# Shaping a nanobody against a YbaY family lipoprotein

A methionine in a surface loop marks this site on the target, a YbaY family lipoprotein from an unclassified Variovorax. The starting nanobody hydrogen-bonds to its backbone through CDR3, the third of its binding loops, while CDR1 and CDR2 meet other strand and loop residues. All structures and outcomes here are computed predictions, and experiments might show something different.

Target sequence: MNTTTSTDKAPALRVTGSVTFRERIALDPSAEIVVHLLDVSRMDVAAVVLAEQRIRADGRQVPFNFALSVDPARIDPRMRYNVSARILQGDKLLFISDTAYPVLTQGRGTTADLMLVRVAR

Starting nanobody: EVQLVESGGGLVQAGDSLRLSCTASGRTFSIVSMAWFRQAPGKEREFVSVILPVRGRTDYADSVRGRFSISADSAKNTVYLQMNSLKPEDTAVYYCAVSELVIPLRRFGRGSVDHWGQGTQVTVSS

The predicted pose of the binder on its target:
Amino acid sequence: MNTTTSTDKAPALRVTGSVTFRERIALDPSAEIVVHLLDVSRMDVAAVVLAEQRIRADGRQVPFNFALSVDPARIDPRMRYNVSARILQGDKLLFISDTAYPVLTQGRGTTADLMLVRVAR
Amino acid sequence: EVQLVESGGGLVQAGDSLRLSCTASGRTFSIVSMAWFRQAPGKEREFVSVILPVRGRTDYADSVRGRFSISADSAKNTVYLQMNSLKPEDTAVYYCAVSELVIPLRRFGRGSVDHWGQGTQVTVSS
Repeated sequence: MNTTTSTDKAPALRVTGSVTFRERIALDPSAEIVVHLLDVSRMDVAAVVLAEQRIRADGRQVPFNFALSVDPARIDPRMRYNVSARILQGDKLLFISDTAYPVLTQGRGTTADLMLVRVAR
Repeated sequence: EVQLVESGGGLVQAGDSLRLSCTASGRTFSIVSMAWFRQAPGKEREFVSVILPVRGRTDYADSVRGRFSISADSAKNTVYLQMNSLKPEDTAVYYCAVSELVIPLRRFGRGSVDHWGQGTQVTVSS
């Protein structure tokens, strides 16, 4: 039995995982890891950003754990949802997820472990 | 603010080749992917091809696969569309497009686009 002092308004659905890359490159402390949960169901309308987490590197290096919260009422089992990520330093894009990371629906779970690729110049 | 300028359109005959180019300017550091769309008279703007320059990943509409090739020169913020074996049904205004979100290429469509070019006419006579 779990006794909690939390409010009733806490989101019930969590999407969790990790962001990493294979390059042996240390991130500047000012680098920012941006993780999105996207509704990508309809190609003819803009993708909806359902959740976002921004993680400042602050001298830490990959992997970075993330946890996105979303209201389960916003999730339709017939729709398609993906996690994506990028790593930025100021105006410079350093790393990006270049493959699909589907979650939540279509037989997929609530976790995603993202392997990012270095942006070519 | 991102601005896109297409070039390379024209009138050609069926079976000919044509190469389109599009150069991005402004806040180009935000561009994640570059793409081509086309719009024939009376039709909706349709996806042609997309490139994610990071590893040169590409995708194509089935109607052009094997005939068209997308490529990018990131140093010049330029995307190209090499169009071979052109058919009259390829006649359309071709639009350059960019996206600033990371969207799976197989889910890339006109809704993925954050900025459009003005378009360049391609006419293929039979």

Numbering runs sequentially along each chain, with no antibody scheme. Each candidate makes swaps in the template, the best nanobody so far, and is compared with it.

## CDR3 and the methionine loop

The first candidate combines E100L and R106E in CDR3, and predicted affinity rises. Leu100 keeps the backbone hydrogen bond that glutamate makes to target Arg86, and position 106 still only grazes the target. Elsewhere, the binder's Val54, Arg55 and Val102 gain hydrogen bonds to target Ala120, Arg118 and Ser84, respectively, while Val54 leaves target Ile96 and Val117. The benefit may come from this resettling, though neither swap can be credited alone. Both enter the template.

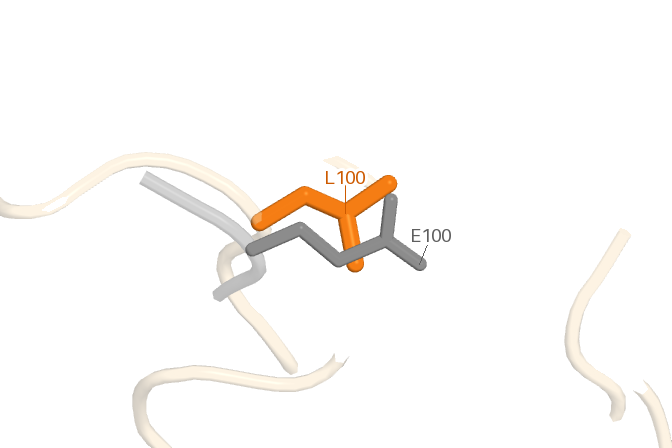
E100L is shown with no target residue near enough to draw; close-ups use gray for the old side chain, orange for the new and blue for the target. Here and below, any dashes link polar atoms that lie close in one sampled model; the description keeps to bonds found in a majority of the models.

With G111D in CDR3, predicted affinity falls sharply. Gly111 bonds backbone to backbone with target Met43, whereas the aspartate variant has no reliable placement on the target. Such a close approach probably leaves little room for a side chain, and target Asp44 may also repel an acid.

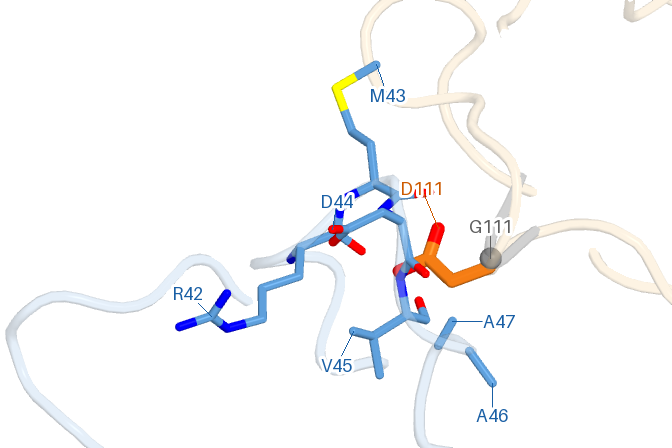
G111D is laid onto the template's pose beside target Met43, Asp44 and Val45.

## CDR1 and the edges of the site

F29N and V32L, both in CDR1, come out behind in the prediction. Asn29 rests against target Asp91 as phenylalanine does and adds a hydrogen bond to its backbone. Leu32 presses on target Arg86 and Ile96, which valine only brushes. However, the binder's Arg55 shifts onto target Asp98, and the hydrogen bonds to target Arg118 and Ser84 disappear. Local gains seem to carry a cost elsewhere.

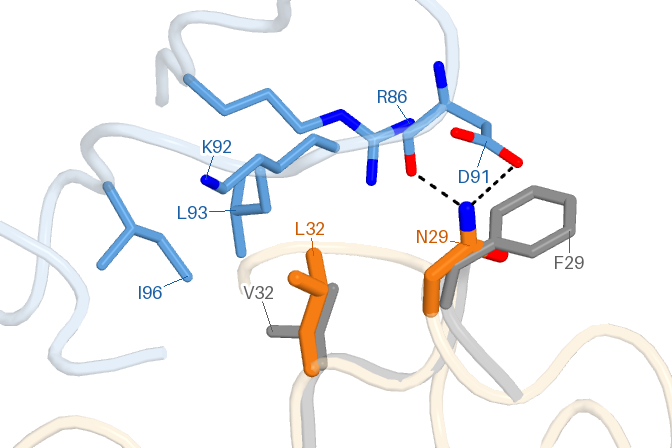
V32L and F29N appear with target Arg86, Asp91 and Ile96.

Pairing S30N in CDR1 with G109S in CDR3 puts the candidate far behind in the prediction. In the template, Ser30 skims target Arg86 and Gly109 skims target Met43. The variant yields no trustworthy complex, which these faint contacts do not explain. Glycine permits backbone angles that other residues resist, so loop shape may be involved.

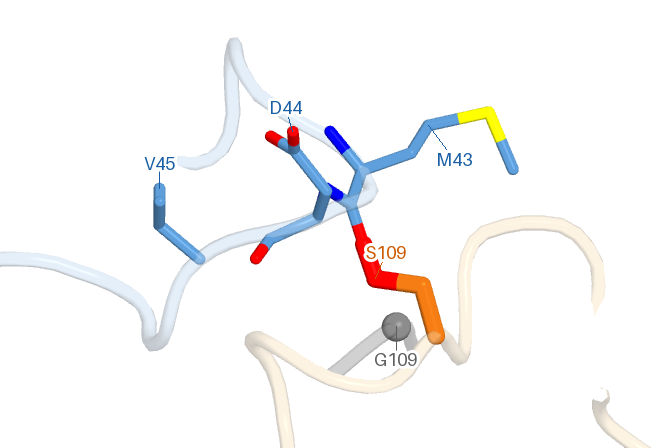
G109S is shown near target Met43, Asp44 and Val45.

## The flanks of CDR2 and CDR3

When R55Q in CDR2 accompanies G111S, predicted affinity falls steeply. The template's Arg55 lies against target Val117 and hydrogen-bonds to the backbone of target Arg118, while Gly111 holds the methionine loop. No dependable arrangement emerges for the variant. Even serine may be too large at 111, but the pair does not isolate that effect.

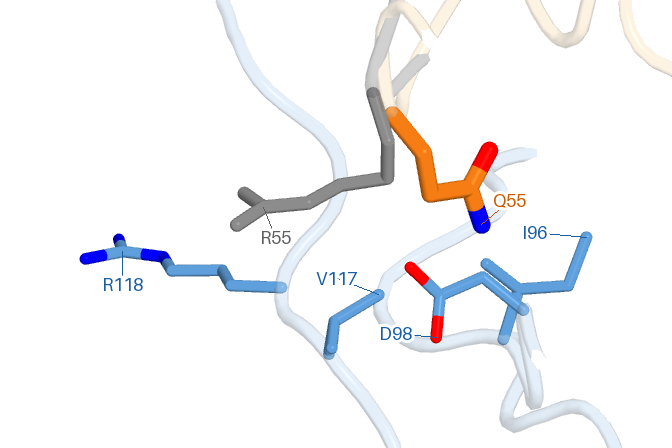
R55Q is overlaid on the template's pose near target Asp98, Val117 and Arg118.

The candidate carrying R55K and the CDR3 swap L101W comes out far behind in the prediction. Lysine keeps the charge at 55 but lacks arginine's broad hydrogen-bonding tip. Leu101 sits against target Val49, where tryptophan may be too bulky. The variant's position is too uncertain to tell which change matters.

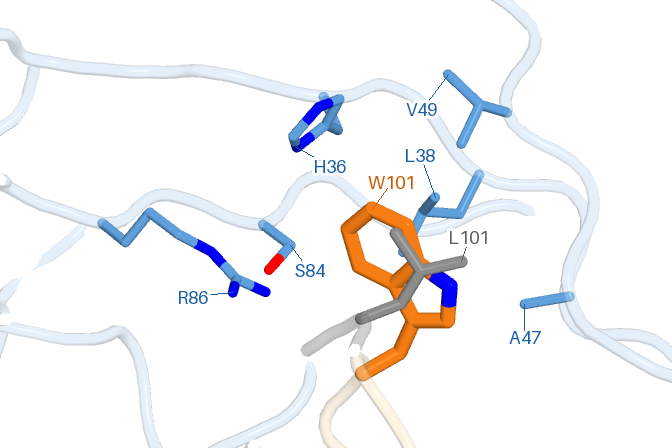
L101W is drawn among target Leu38, Val49 and Arg86.

E106R and R110K change CDR3 together, and predicted affinity falls. The restored Arg106 stays marginal, like the glutamate. Lys110 keeps the backbone bond to target Met43 and still touches target Asp44, but loses arginine's salt bridge to it. The bond from binder Val102 to target Ser84 also goes. A new salt bridge between binder Arg57 and target Asp98 apparently does not compensate.

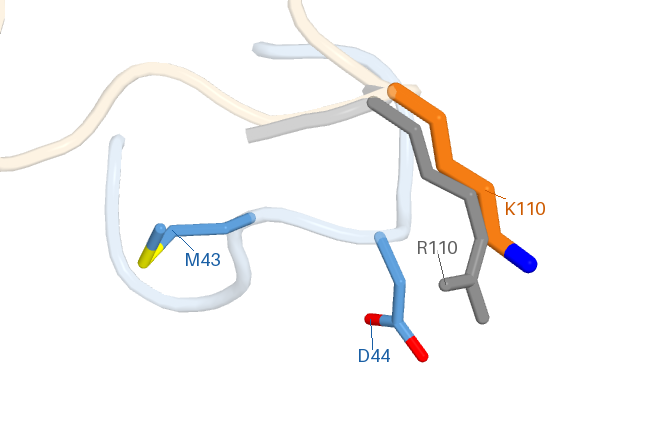
R110K appears beside target Met43 and Asp44.

## CDR3 across the strands and loops

Introducing E106Y and G109Y makes predicted affinity fall a long way. Glu106 and Gly109 both make only glancing contact with target Met43, and the variant cannot be placed with confidence. A lightly engaged position does not necessarily have room for an aromatic ring.

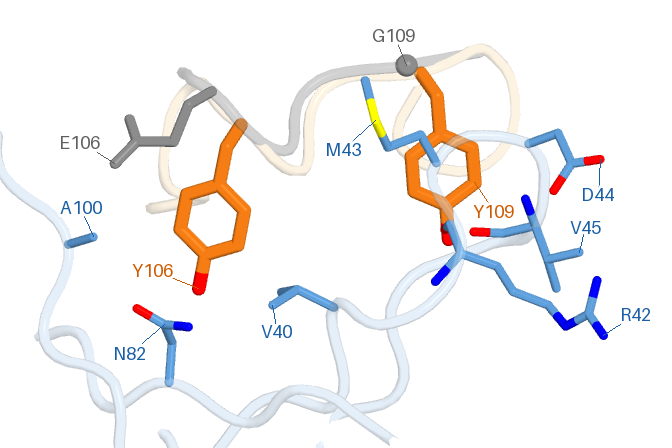
G109Y and E106Y are laid onto the template's pose near target Met43, Asn82 and Ala100.

V102D with G109L comes out far behind in the prediction. Val102 nestles against target Ser84 and Ile96, both in strands, and its backbone bonds to the serine. Aspartate would probably bury a charge there, while leucine replaces the flexible glycine near target Met43. Either could explain the lack of a convincing complex.

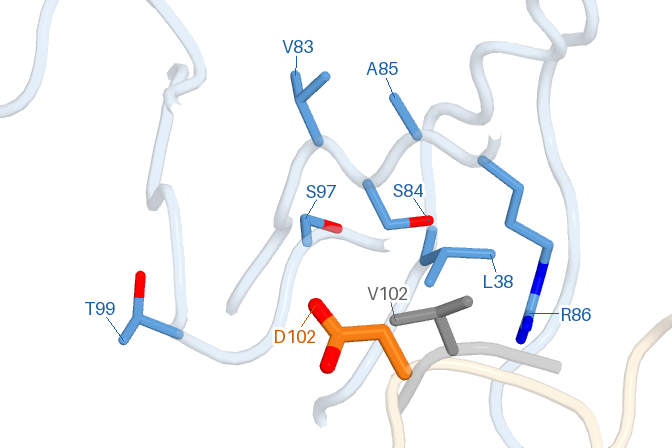
V102D is shown with target Ser84, Ala85 and Arg86.

For V32I in CDR1 plus I103K in CDR3, predicted affinity falls heavily. Val32 lightly touches target Arg86 and Ile96, and Ile103 just reaches target Leu38, Val40 and Ala47. The new contacts cannot be read reliably. Lysine plausibly suits that nonpolar patch poorly, although the other swap may contribute.

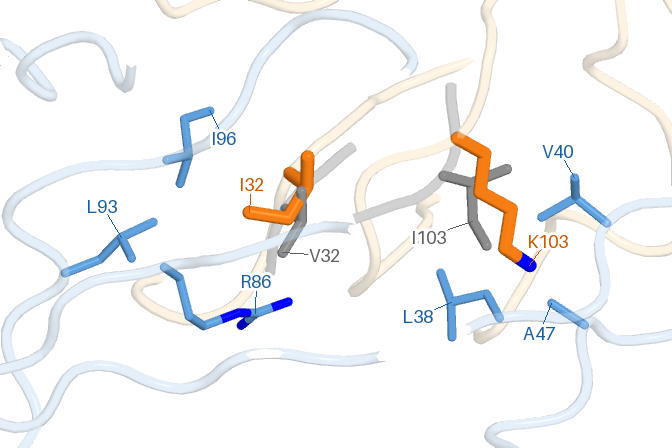
I103K and V32I appear with target Leu38, Val40, Ala47 and Ile96.

A candidate with R57K in CDR2 and R107G in CDR3 lands far behind in the prediction. Both arginines hydrogen-bond to the target's backbone, Arg57 at target Asp98 and Arg107 at target Val40 and Ser41. Arg107 also leans on target Val40, Met43 and Arg80. The variant finds no clear placement, perhaps because glycine leaves that surface uncovered.

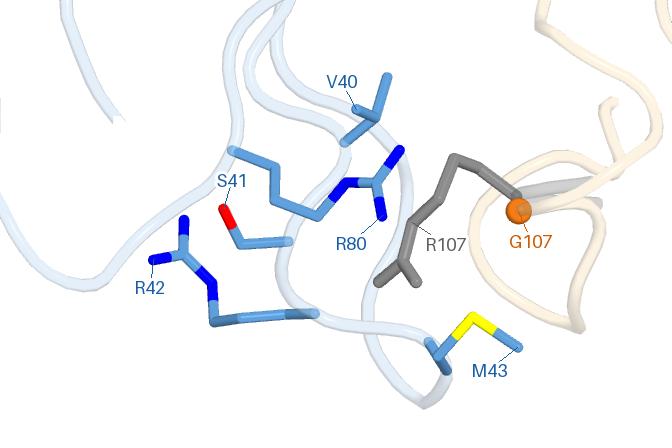
R107G is drawn beside target Val40, Ser41, Met43 and Arg80.

## CDR2 beside the target's tail

On its own, R55M makes predicted affinity fall. Methionine keeps the contact with target Val117 and adds target Ile96, but cannot donate arginine's hydrogen bond to target Arg118. The binder's Val102 again loses its bond to target Ser84. Extra nonpolar contact seems a poor exchange for arginine's polar tip.

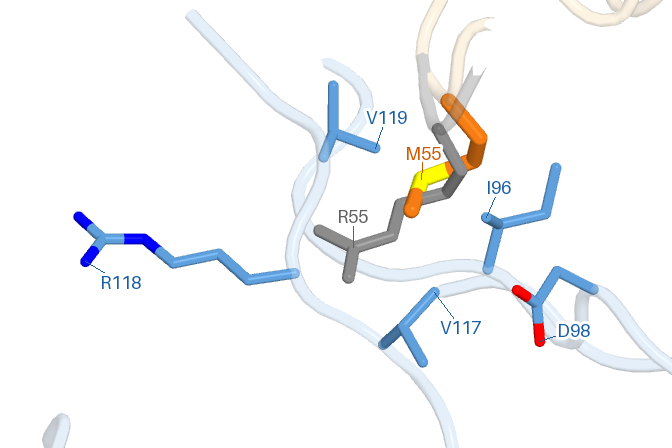
R55M is shown among target Ile96, Val117 and Arg118.

## Around the methionine loop

V102Q and G111V together come out far behind in the prediction. Glutamine puts a longer, polar group where valine meets target Ser84 and Ile96, and valine adds a branch where glycine meets target Met43. No credible complex results, consistent with crowding at either spot.

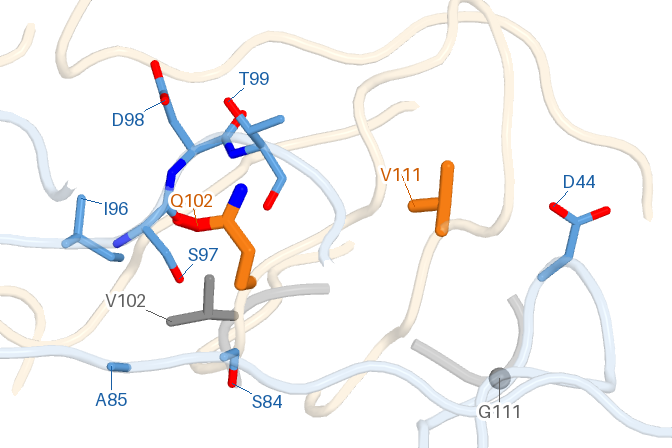
V102Q and G111V appear with target Asp44, Ser84 and Ile96.

With F29T and G111S, predicted affinity falls by a wide margin. The swaps remove the ring resting on target Asp91 and the glycine bonded to target Met43, leaving the placement unresolved. Every replacement of Gly111 has fared this way, though only aspartate is tested alone.

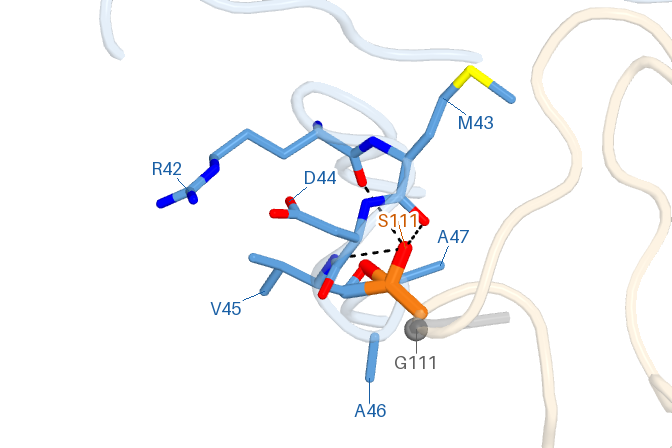
G111S is shown against the target loop from Arg42 to Ala47.

The aromatic pair F29Y and R107W ends up far behind in the prediction. Tyrosine adds a hydroxyl near target Asp91, and tryptophan replaces the arginine that bonds to target Val40 and Ser41. Its rigid double ring may fit poorly, but with no reliable structure this remains a guess.

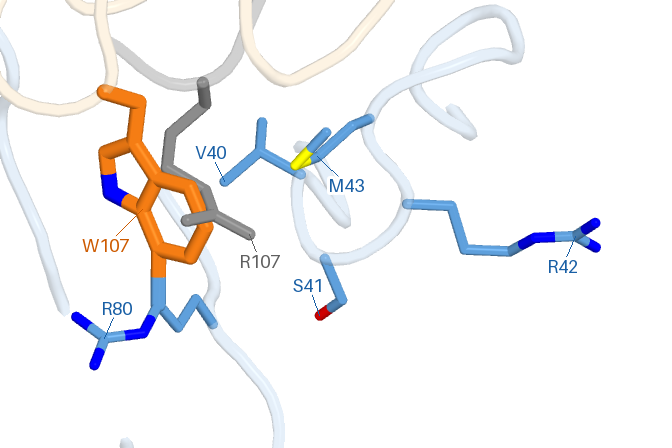
R107W is drawn near target Val40, Met43 and Arg80.

## Packing in CDR2 and CDR3

The single CDR2 swap V54A comes out ahead in the prediction. Alanine preserves valine's contact with target Val119 and its backbone bond to target Ala120, while trading target Leu93 for Ile96. Binder Leu52 also reaches that isoleucine, and binder Arg27 forms a salt bridge with target Asp91, although the bond to target Arg118 is lost. The smaller side chain may let CDR2 settle more comfortably. Ala54 joins the template.

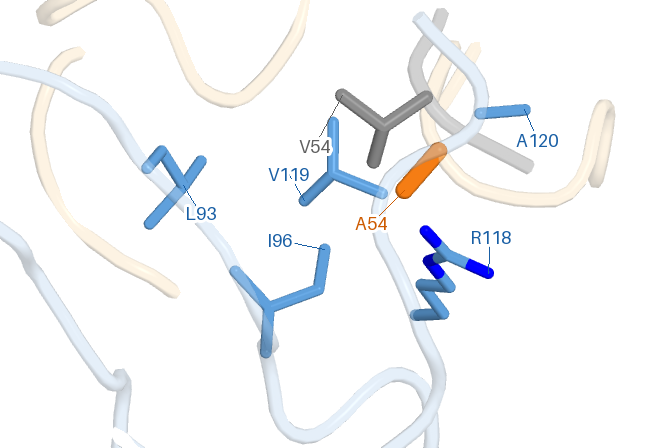
V54A appears with target Leu93, Ile96, Val119 and Ala120.

With R107Y and D114T in CDR3, predicted affinity rises. Tyr107 gives up arginine's hydrogen bonds and its contact with target Met43, and lies against target Val40, Arg80, Asn82 and Ala100. This removes a positive charge beside target Arg80. Position 114 has no lasting contact before or after.

Elsewhere, binder Gly111 gains a backbone bond to target Ala47, binder Pro104 reaches target Thr99, and the bond to target Arg118 returns. The salt bridge to target Asp91 and some packing on target Asp98 are lost. Charge relief alone may not be the explanation, since the glycine and tryptophan candidates also remove that charge. Tyrosine's fit may matter, but all of these swaps have partners. Both R107Y and D114T are kept.

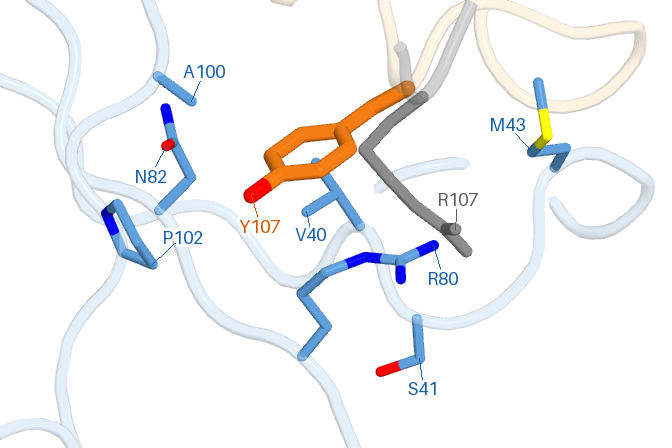
R107Y is shown among target Val40, Arg80, Asn82 and Ala100.

## The whole interface

The best design carries V54A, E100L, R106E, R107Y and D114T. It comes out far ahead of the starting nanobody in the prediction, with a confidently modelled interface.

Final nanobody: EVQLVESGGGLVQAGDSLRLSCTASGRTFSIVSMAWFRQAPGKEREFVSVILPARGRTDYADSVRGRFSISADSAKNTVYLQMNSLKPEDTAVYYCAVSLLVIPLEYFGRGSVTHWGQGTQVTVSS

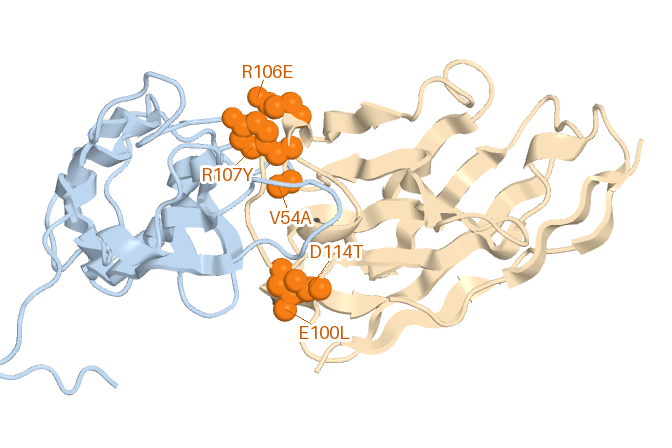
The final complex shows the target in pale blue and the binder in pale orange, with side chains that differ from the start as orange spheres.

The predictions favor a CDR3 that grips through its backbone: Leu100 to target Arg86, Val102 to target Ser84, Arg110 to target Met43, and Gly111 to target Met43 and Ala47. That grip appears to need glycine at 111, probably glycine at 109, and a compact nonpolar residue at 102. Pro104 and Tyr107 cover the surface around target Asn82 and Ala100, while arginine at 110 pairs with target Asp44.

In CDR2, the predictions favor a small residue at 54, leucine at 52 against target Ile96, and arginines at 55 and 57, which end up salt-bridged to target Asp98. In CDR1, Phe29 stays against target Asp91. The clearest things to avoid are aspartate at 111 and methionine at 55. Paired swaps also caution against any side chain at 109 or 111, charges at 102 or 103, tryptophan at 101 or 107, and glycine at 107.